# Fitting a minibinder to an archaeal acylphosphatase

The starting design is a helical minibinder of 92 residues that lays its first and third helices against an archaeal acylphosphatase.

Target sequence: MQIRAIAIVHGKVQGVGFRAATRALALDLGVKGYVENLSDGTVRVVAEAEEDIMENFLKCIEARELFGKNIVSKMDVTRENATGEFNDFSILR

Starting binder sequence: MKELEDRLSALMSEVFGGQERRQSRPDEEAYREAARRIEALGVEIREAYRRAREAGDEEAIEHFRLLVKRIELLARLNELLYEYALRKAAEQ

Modelled complex:
């Protein structure tokens, strides 16, 4: 079953290549959606995928192993039904 | 032990930061340069891992093992981003 996740990613996540890395991971896992910087210094990730793929994706974004220590400090995630509106994974801003 | 970690983090920022600036436009020269730097740093990281194992230094073994995983992931994602950019450019 496809789900949508909306993650607000906190930490030192702007200006360090986080969005491009998130997109690369999404393309690797088959996740659709987008990533964008927000004006408050956080990054918003909106993703759609099968539930088990989604959990792997979110774990990899948060994992210090991918980005090293102290990059992601927390993630606030909301899960919803998928709309199926995405056919790619984009960097918006 | 921290030097290689810092160099890997800097390389990741340069590789992915460049991708953000190019907005998925294919750039073979940038891809090849990144791949060369990833490979060169990977050689150093794998050598440090080998030396840590020879010394039986458990803390260093775990540290460099994680760096090996990170450099291998970076290599795969660099290639994947370039291949994706080529496919998108071909769809015009």
């Amino acid at each position: 079953m496809q789900i949508r996740a909306i993650a607000i990613v906190h930490g030192k996540v702007q200006g360090v290549g986080f969005r491009a890395a998130t997109r690369a991971l999404a393309l690797d896992l088959g996740v659709k959606g987008y990533v964008e910087n927000l004006s408050d210094g956080t990054v918003r990730v909106v993703a759609e995928a099968e539930e088990d793929i989604m959990e792997n994706f979110l774990k990899c974004i948060e994992a210090r192993e991918l980005f090293g220590k102290n990059i992601v400090s927390k993630m606030d995630v909301t899960r919803e039904n998928a709309t199926g509106e995405f056919n790619d994974f984009s960097i918006l801003r | 032990m921290k030097e290689l970690e810092d160099r890997l983090s800097a390389l990741m920022s340069e590789v992915f930061g460049g991708q953000e600036r190019r907005q998925s436009r294919p750039d073979e020269e940038a891809y090849r340069e990144a791949a060369r730097r990833i490979e060169a740093l990977g050689v150093e990281i794998r050598e440090a891992y080998r030396r840590a194992r020879e010394a039986g230094d458990e803390e260093a073994i775990e540290h460099f093992r994680l760096l090996v995983k990170r450099i291998e992931l970076l290599a795969r994602l660099n290639e994947l981003l370039y291949e994706y950019a080529l496919r998108k450019a071909a769809e015009q």

All structures and binding changes described here are computational predictions, not laboratory observations.

On binder helix 1, Met12 rests against target Phe67, while Phe16 and Glu20 cover the target stretch from Gly17 to Ala21, where a loop runs into a helix. Binder helix 3 passes target Glu65 and Leu66, presents a row of leucines to the surface around target Ala24, and reaches target Asp88. Along the way, binder Lys69, Arg76 and Lys88 form salt bridges with target Glu65, Asp28 and Asp88, respectively.

Each round makes substitutions in the parent sequence, meaning the best binder so far, and is judged against it.

## Along helix 3

Problem 1. Binder Leu73 lies against target Leu66. What does the larger, aromatic side chain of Leu73→Phe do?

Solution. It is predicted to impair binding, and the parent sequence stays. The variant cannot be placed reliably on the target. One possibility is that the ring lacks room among its present neighbours.

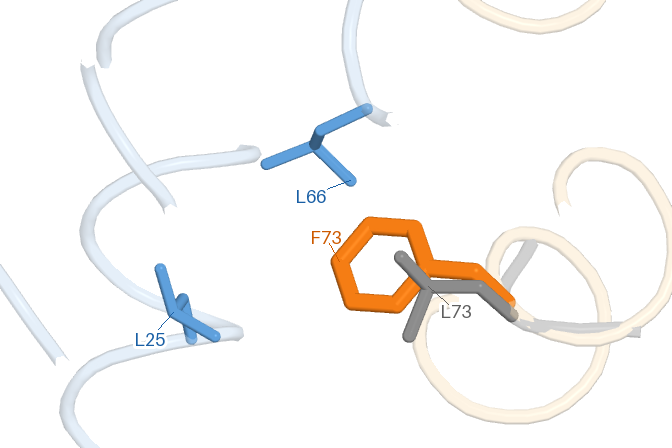
Leu73→Phe is laid onto the parent's pose, with the old side chain in gray, the new one in orange, and target Leu25 and Leu66 in blue. Each close-up shows one of several predicted models, with close polar atoms joined by dashes; some don't hold up in repeat predictions, and the text doesn't count them.

Problem 2. Binder Arg70 leans on target Glu65. How does Arg70→His fare?

Solution. The predicted effect is negative, so arginine remains. No dependable arrangement of the complex emerges, but histidine is shorter and mostly uncharged, which probably suits an acidic neighbour less well.

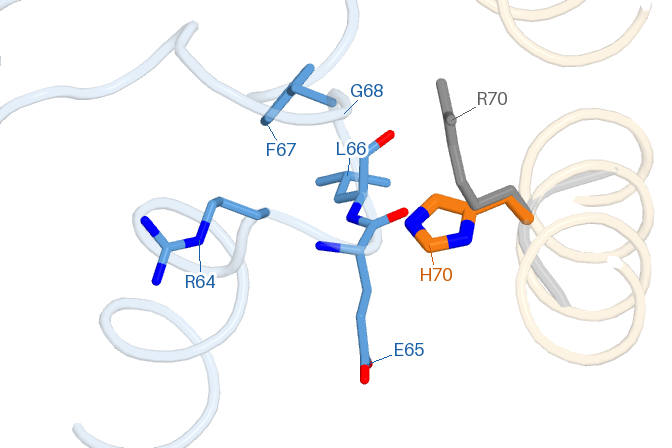
Arg70→His is overlaid on the parent's pose beside target Arg64 through Gly68.

Problem 3. Binder Tyr84 contacts target Arg23, Leu27 and Asp88, and hydrogen-bonds to that aspartate. What happens when Tyr84→Phe removes its hydroxyl?

Solution. This substitution is expected to hurt and is dropped. The variant's contacts are uncertain, but phenylalanine cannot donate the hydrogen bond to target Asp88, which suggests that this bond matters.

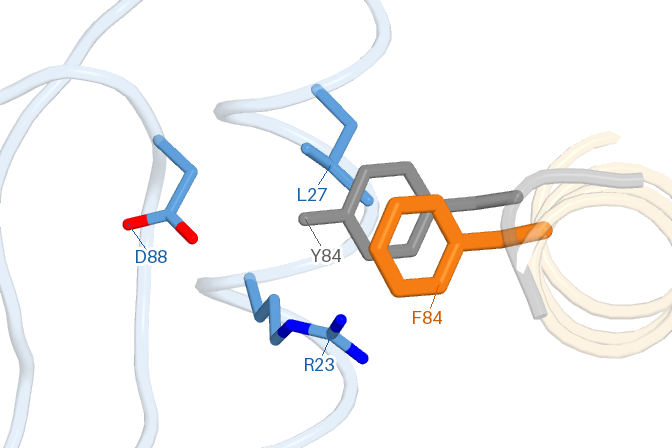
Tyr84→Phe is shown with target Arg23, Leu27 and Asp88.

Problem 4. Binder Leu77 sits against target Ala24 and Leu25. What follows from removing its side chain with Leu77→Gly?

Solution. The modelled interface improves, and Gly77 enters the parent sequence. Glycine only grazes target Ala24, but binder Leu81 gains contact with target Ala20 and Arg23. Although glycine usually costs a helix some stability, removing the bulky leucine may let this one settle more snugly onto the target.

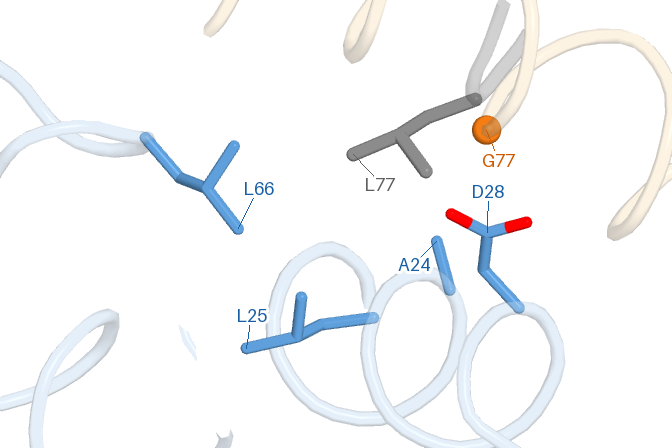
Leu77→Gly is shown with target Ala24, Leu25, Asp28 and Leu66.

## Where helices 1 and 3 share the surface

Problem 5. Binder Ser13 only brushes target Val16. What is the effect of Ser13→Ile?

Solution. It is predicted to stabilize the complex and is carried forward. Isoleucine nestles against target Val16, probably giving this nonpolar loop residue a better partner than a small, polar serine.

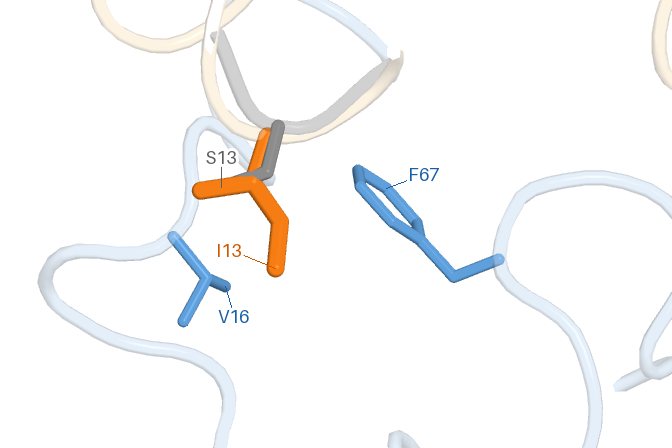
Ser13→Ile appears beside target Val16 and Phe67.

Problem 6. Binder Phe16 covers target Gly17, Ala20, Ala21 and Phe67. Binder Glu20 contacts target Gly17, Arg19 and Ala20, forms a salt bridge with that arginine, and hydrogen-bonds to the target backbone from Phe18 to Ala20. How does Phe16→Ile + Glu20→Gln compare?

Solution. The modelled interface deteriorates sharply, and neither substitution is kept. With no trustworthy placement, the reasons must be inferred. Isoleucine lacks the broad face of the ring, and glutamine lacks the negative charge that suits both an arginine and the exposed backbone NH groups at the start of a helix. Either substitution, or both, could be responsible.

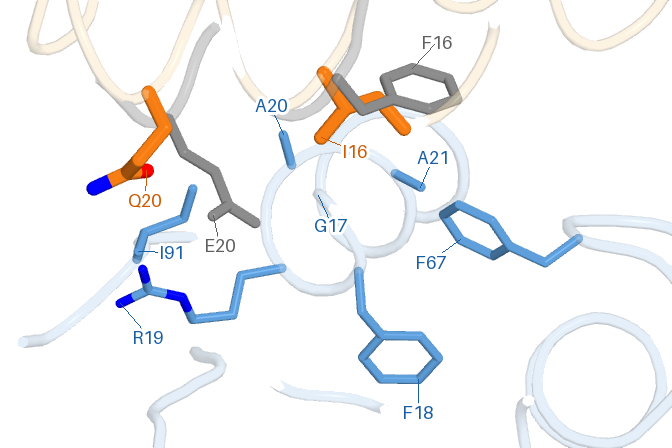
Phe16→Ile + Glu20→Gln is laid onto the parent's pose near target Gly17 through Ala21, Phe67 and Ile91.

Problem 7. Binder Ser9 scarcely reaches target Phe67, and binder Leu80 rests on target Asp28. What comes of enlarging both with Ser9→Met + Leu80→Trp?

Solution. The pair is predicted to destabilize the complex greatly and is discarded. How the variant would sit is unclear. Tryptophan may be too bulky beside target Asp28, but its effect cannot be separated from that of the methionine.

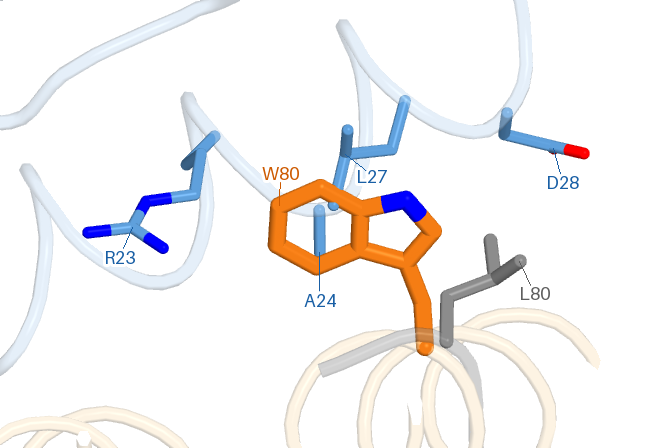
Leu80→Trp is overlaid on the parent's pose with target Arg23, Ala24, Leu27 and Asp28.

Problem 8. Binder Leu81 fits against target Ala20, Arg23 and Ala24. What does Leu81→Met, another nonpolar residue of similar size, do here?

Solution. The predicted effect is strongly negative, so leucine stays. The variant has no well-defined position on the target. Leucine's branched shape may fit this patch in a way that the linear, more flexible methionine cannot.

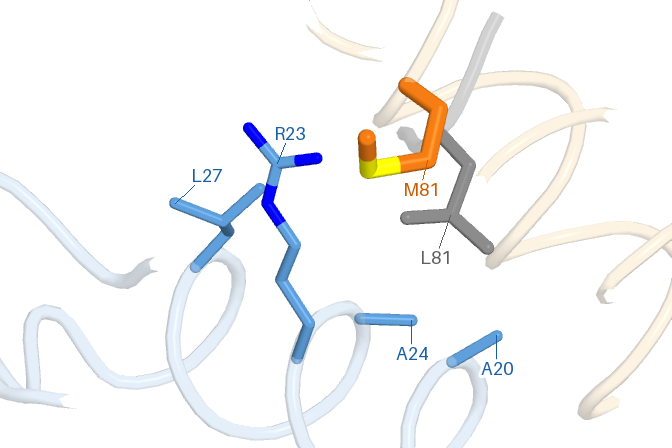
Leu81→Met is shown among target Ala20, Arg23, Ala24 and Leu27.

Problem 9. Binder Arg70 now touches target Glu65 and hydrogen-bonds to the backbone of target Phe67. What is the result of Arg70→Tyr?

Solution. Tyrosine is expected to hurt considerably and is not adopted. Its contacts cannot be assigned with confidence. Together with the histidine result, this suggests that the site favors a long, flexible, positive side chain over a ring.

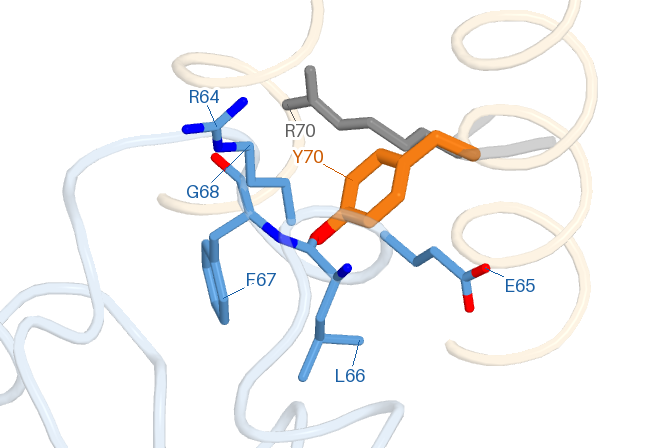
Arg70→Tyr is laid onto the parent's pose next to target Arg64 through Gly68.

Problem 10. In the current parent sequence, binder Leu73 makes only glancing contact with target Glu65. What does Leu73→Phe do in this setting?

Solution. It is predicted to improve binding greatly, and Phe73 joins the parent sequence. The ring settles into a nonpolar patch formed by target Ala21, Ala24, Leu25 and Leu66.

The same substitution has a negative predicted effect in the first round, and the two parents differ only by Gly77 and Ile13. Binder position 77 lies one helical turn from 73, and its former leucine covers target Ala24 and Leu25 in the starting design. Glycine has therefore probably made room for the ring, though a contribution from Ile13 is not excluded.

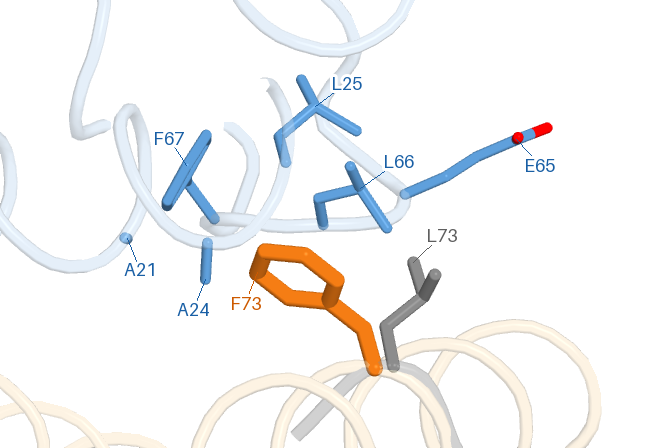
Leu73→Phe is shown with target Ala21, Ala24, Leu25, Glu65, Leu66 and Phe67.

## Around target Ala20 and Glu65

Problem 11. Binder Gln19 lightly touches target Ala20, and binder Ser24, in the loop after helix 1, just reaches target Arg23. How does Gln19→Tyr + Ser24→Asp fare?

Solution. The pair is expected to help, and both substitutions are retained. Asp24 forms a salt bridge with target Arg23, while Tyr19 still only skims target Ala20. Elsewhere, binder Arg65 gains a salt bridge with target Glu65. The charge pairing at Asp24 is a plausible cause, but neither substitution is tested alone.

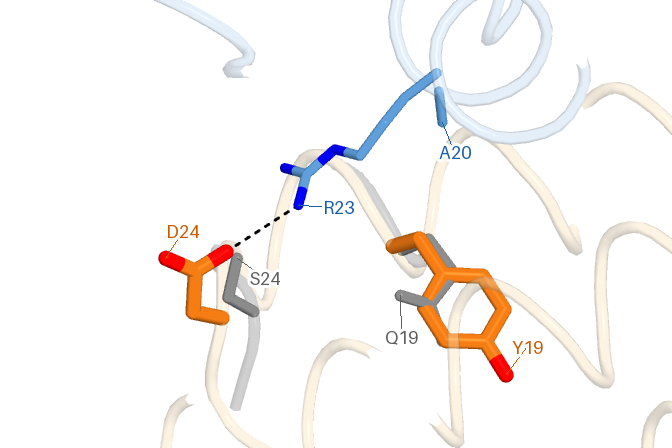
Gln19→Tyr + Ser24→Asp appears with target Ala20 and Arg23.

Problem 12. Binder Lys69 lies along target Glu65 and forms a salt bridge with it. What changes with Lys69→Arg?

Solution. Predicted binding is about the same, and the parent sequence stands. Arginine keeps the salt bridge without the close packing, and binder Arg65 loses its own bridge to target Glu65. Target Arg93 gains a backbone hydrogen bond with binder Glu20 and a contact with binder Gln23. Either positive residue seems adequate at position 69.

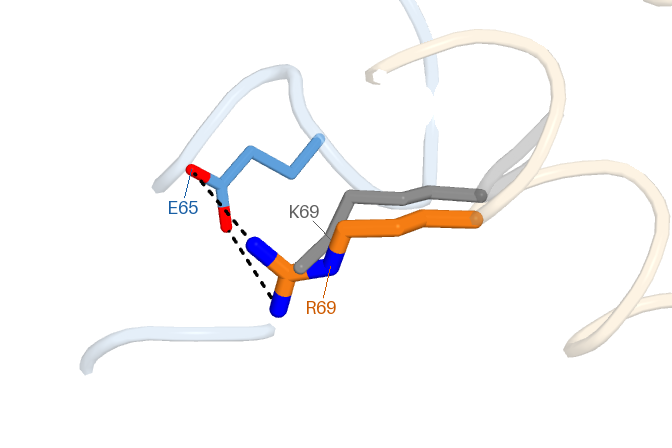
Lys69→Arg is shown beside target Glu65.

Problem 13. Binder Phe16 lies over target Gly17, Ala20 and Ala21. What happens with Phe16→Lys?

Solution. Lysine is predicted to impair binding severely, so phenylalanine is kept. No reliable bound structure results. The target's glycine and alanines offer a shallow, nonpolar surface that probably suits a ring and does little to compensate for burying a charge.

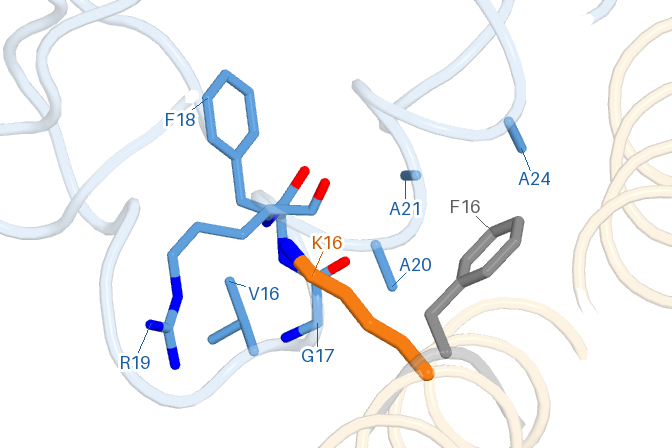
Phe16→Lys is overlaid on the parent's pose with target Val16 through Ala21 and Ala24.

## Helix 2 and the early turns of helix 3

Problem 14. Binder Tyr49 on helix 2 and Ala60 on helix 3 have no consistent contact with the target. What does Tyr49→Leu + Ala60→Gly do?

Solution. The predicted effect is roughly neutral, and the pair is not carried forward. Neither new residue engages the target. Binder Arg65 loses its salt bridge to target Glu65, and binder Lys69 its packing there, which suggests that these particular contacts contribute little.

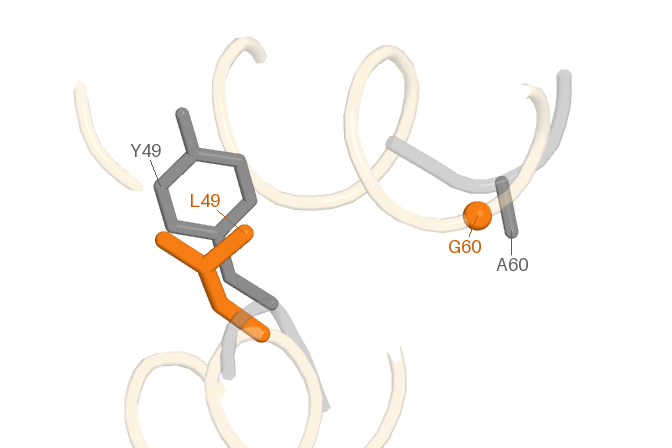
Tyr49→Leu + Ala60→Gly is shown with no target residue near enough to draw.

Problem 15. Binder Glu62 has no lasting partner on the target. What follows from reversing its charge with Glu62→Arg?

Solution. Modelled binding is essentially unchanged, so glutamate stays. The arginine finds no regular partner either, probably explaining why the charge matters little. The bridge from binder Arg65 to target Glu65 again disappears without evident cost.

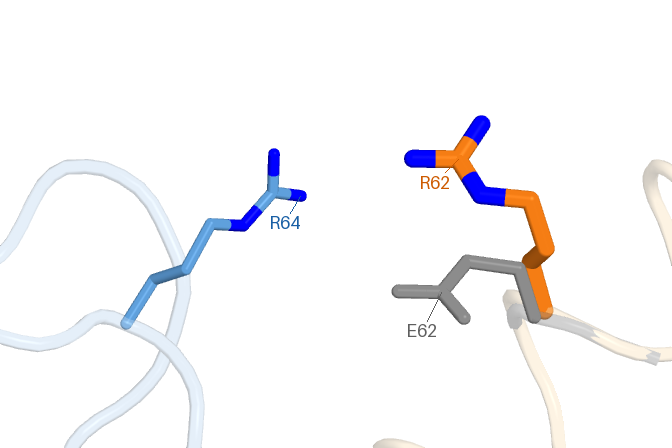
Glu62→Arg is shown with target Arg64.

Problem 16. Binder Val43 on helix 2 makes no persistent target contact, while binder Lys69 rests against target Glu65 and pairs with its charge. How does Val43→Ala + Lys69→Arg compare?

Solution. The pair is expected neither to help nor to hurt appreciably, and the parent sequence is retained. Ala43 stays out of the interface and Arg69 preserves the salt bridge, consistent with the result for Lys69→Arg alone.

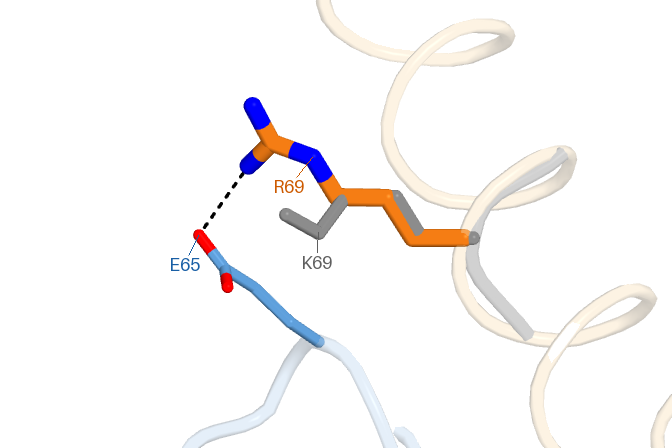
Lys69→Arg appears next to target Glu65.

## The whole interface

The best design overall is the parent sequence from round 11, carrying Ser13→Ile + Gln19→Tyr + Ser24→Asp + Leu73→Phe + Leu77→Gly. Together, these substitutions are predicted to improve binding greatly over the start, and the interface is modelled with confidence.

Final binder sequence: MKELEDRLSALMIEVFGGYERRQDRPDEEAYREAARRIEALGVEIREAYRRAREAGDEEAIEHFRLLVKRIEFLARGNELLYEYALRKAAEQ

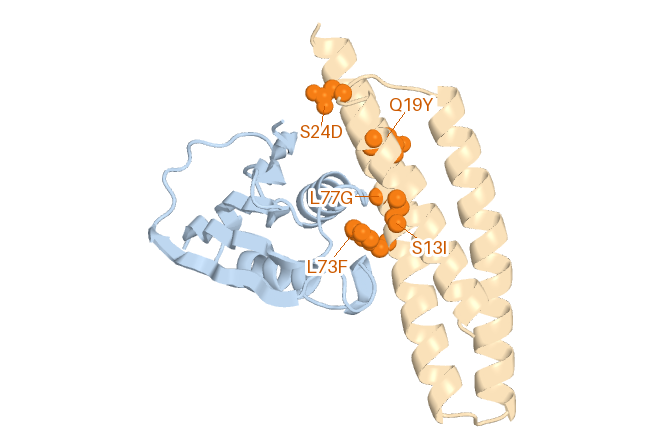
The final complex has the target in pale blue, the binder in pale orange, and the side chains that differ from the start as orange spheres.

The predictions favor a nonpolar centre shaped closely to this target. Binder Ile13 meets target Val16, binder Phe16 covers target Gly17, Ala20 and Ala21, and the branched binder Leu81 fits against target Ala20, Arg23 and Ala24. Binder Phe73 spans target Ala21, Ala24, Leu25, Leu66 and Phe67, apparently provided that a very small residue at binder position 77 leaves it space.

Around that centre, they favor complementary polar groups. Binder Glu20 pairs with target Arg19 and the nearby backbone, and binder Asp24 with target Arg23, although neither position is varied alone. The hydroxyl of binder Tyr84 suits target Asp88. Arginine is preferred at binder position 70, where it finally contacts target Glu65 and hydrogen-bonds to the backbone of target Arg64 despite that residue's like charge. Lysine or arginine serves at binder position 69, while the salt bridges of binder Arg76 and Lys88 persist untested.

The predictions argue against lysine at binder position 16, histidine or tyrosine at 70, methionine at 81 and loss of the hydroxyl at 84, as well as the pairs Phe16→Ile + Glu20→Gln and Ser9→Met + Leu80→Trp. The substitutions tried away from the contact surface, at binder positions 43, 49, 60 and 62, are expected to make little difference.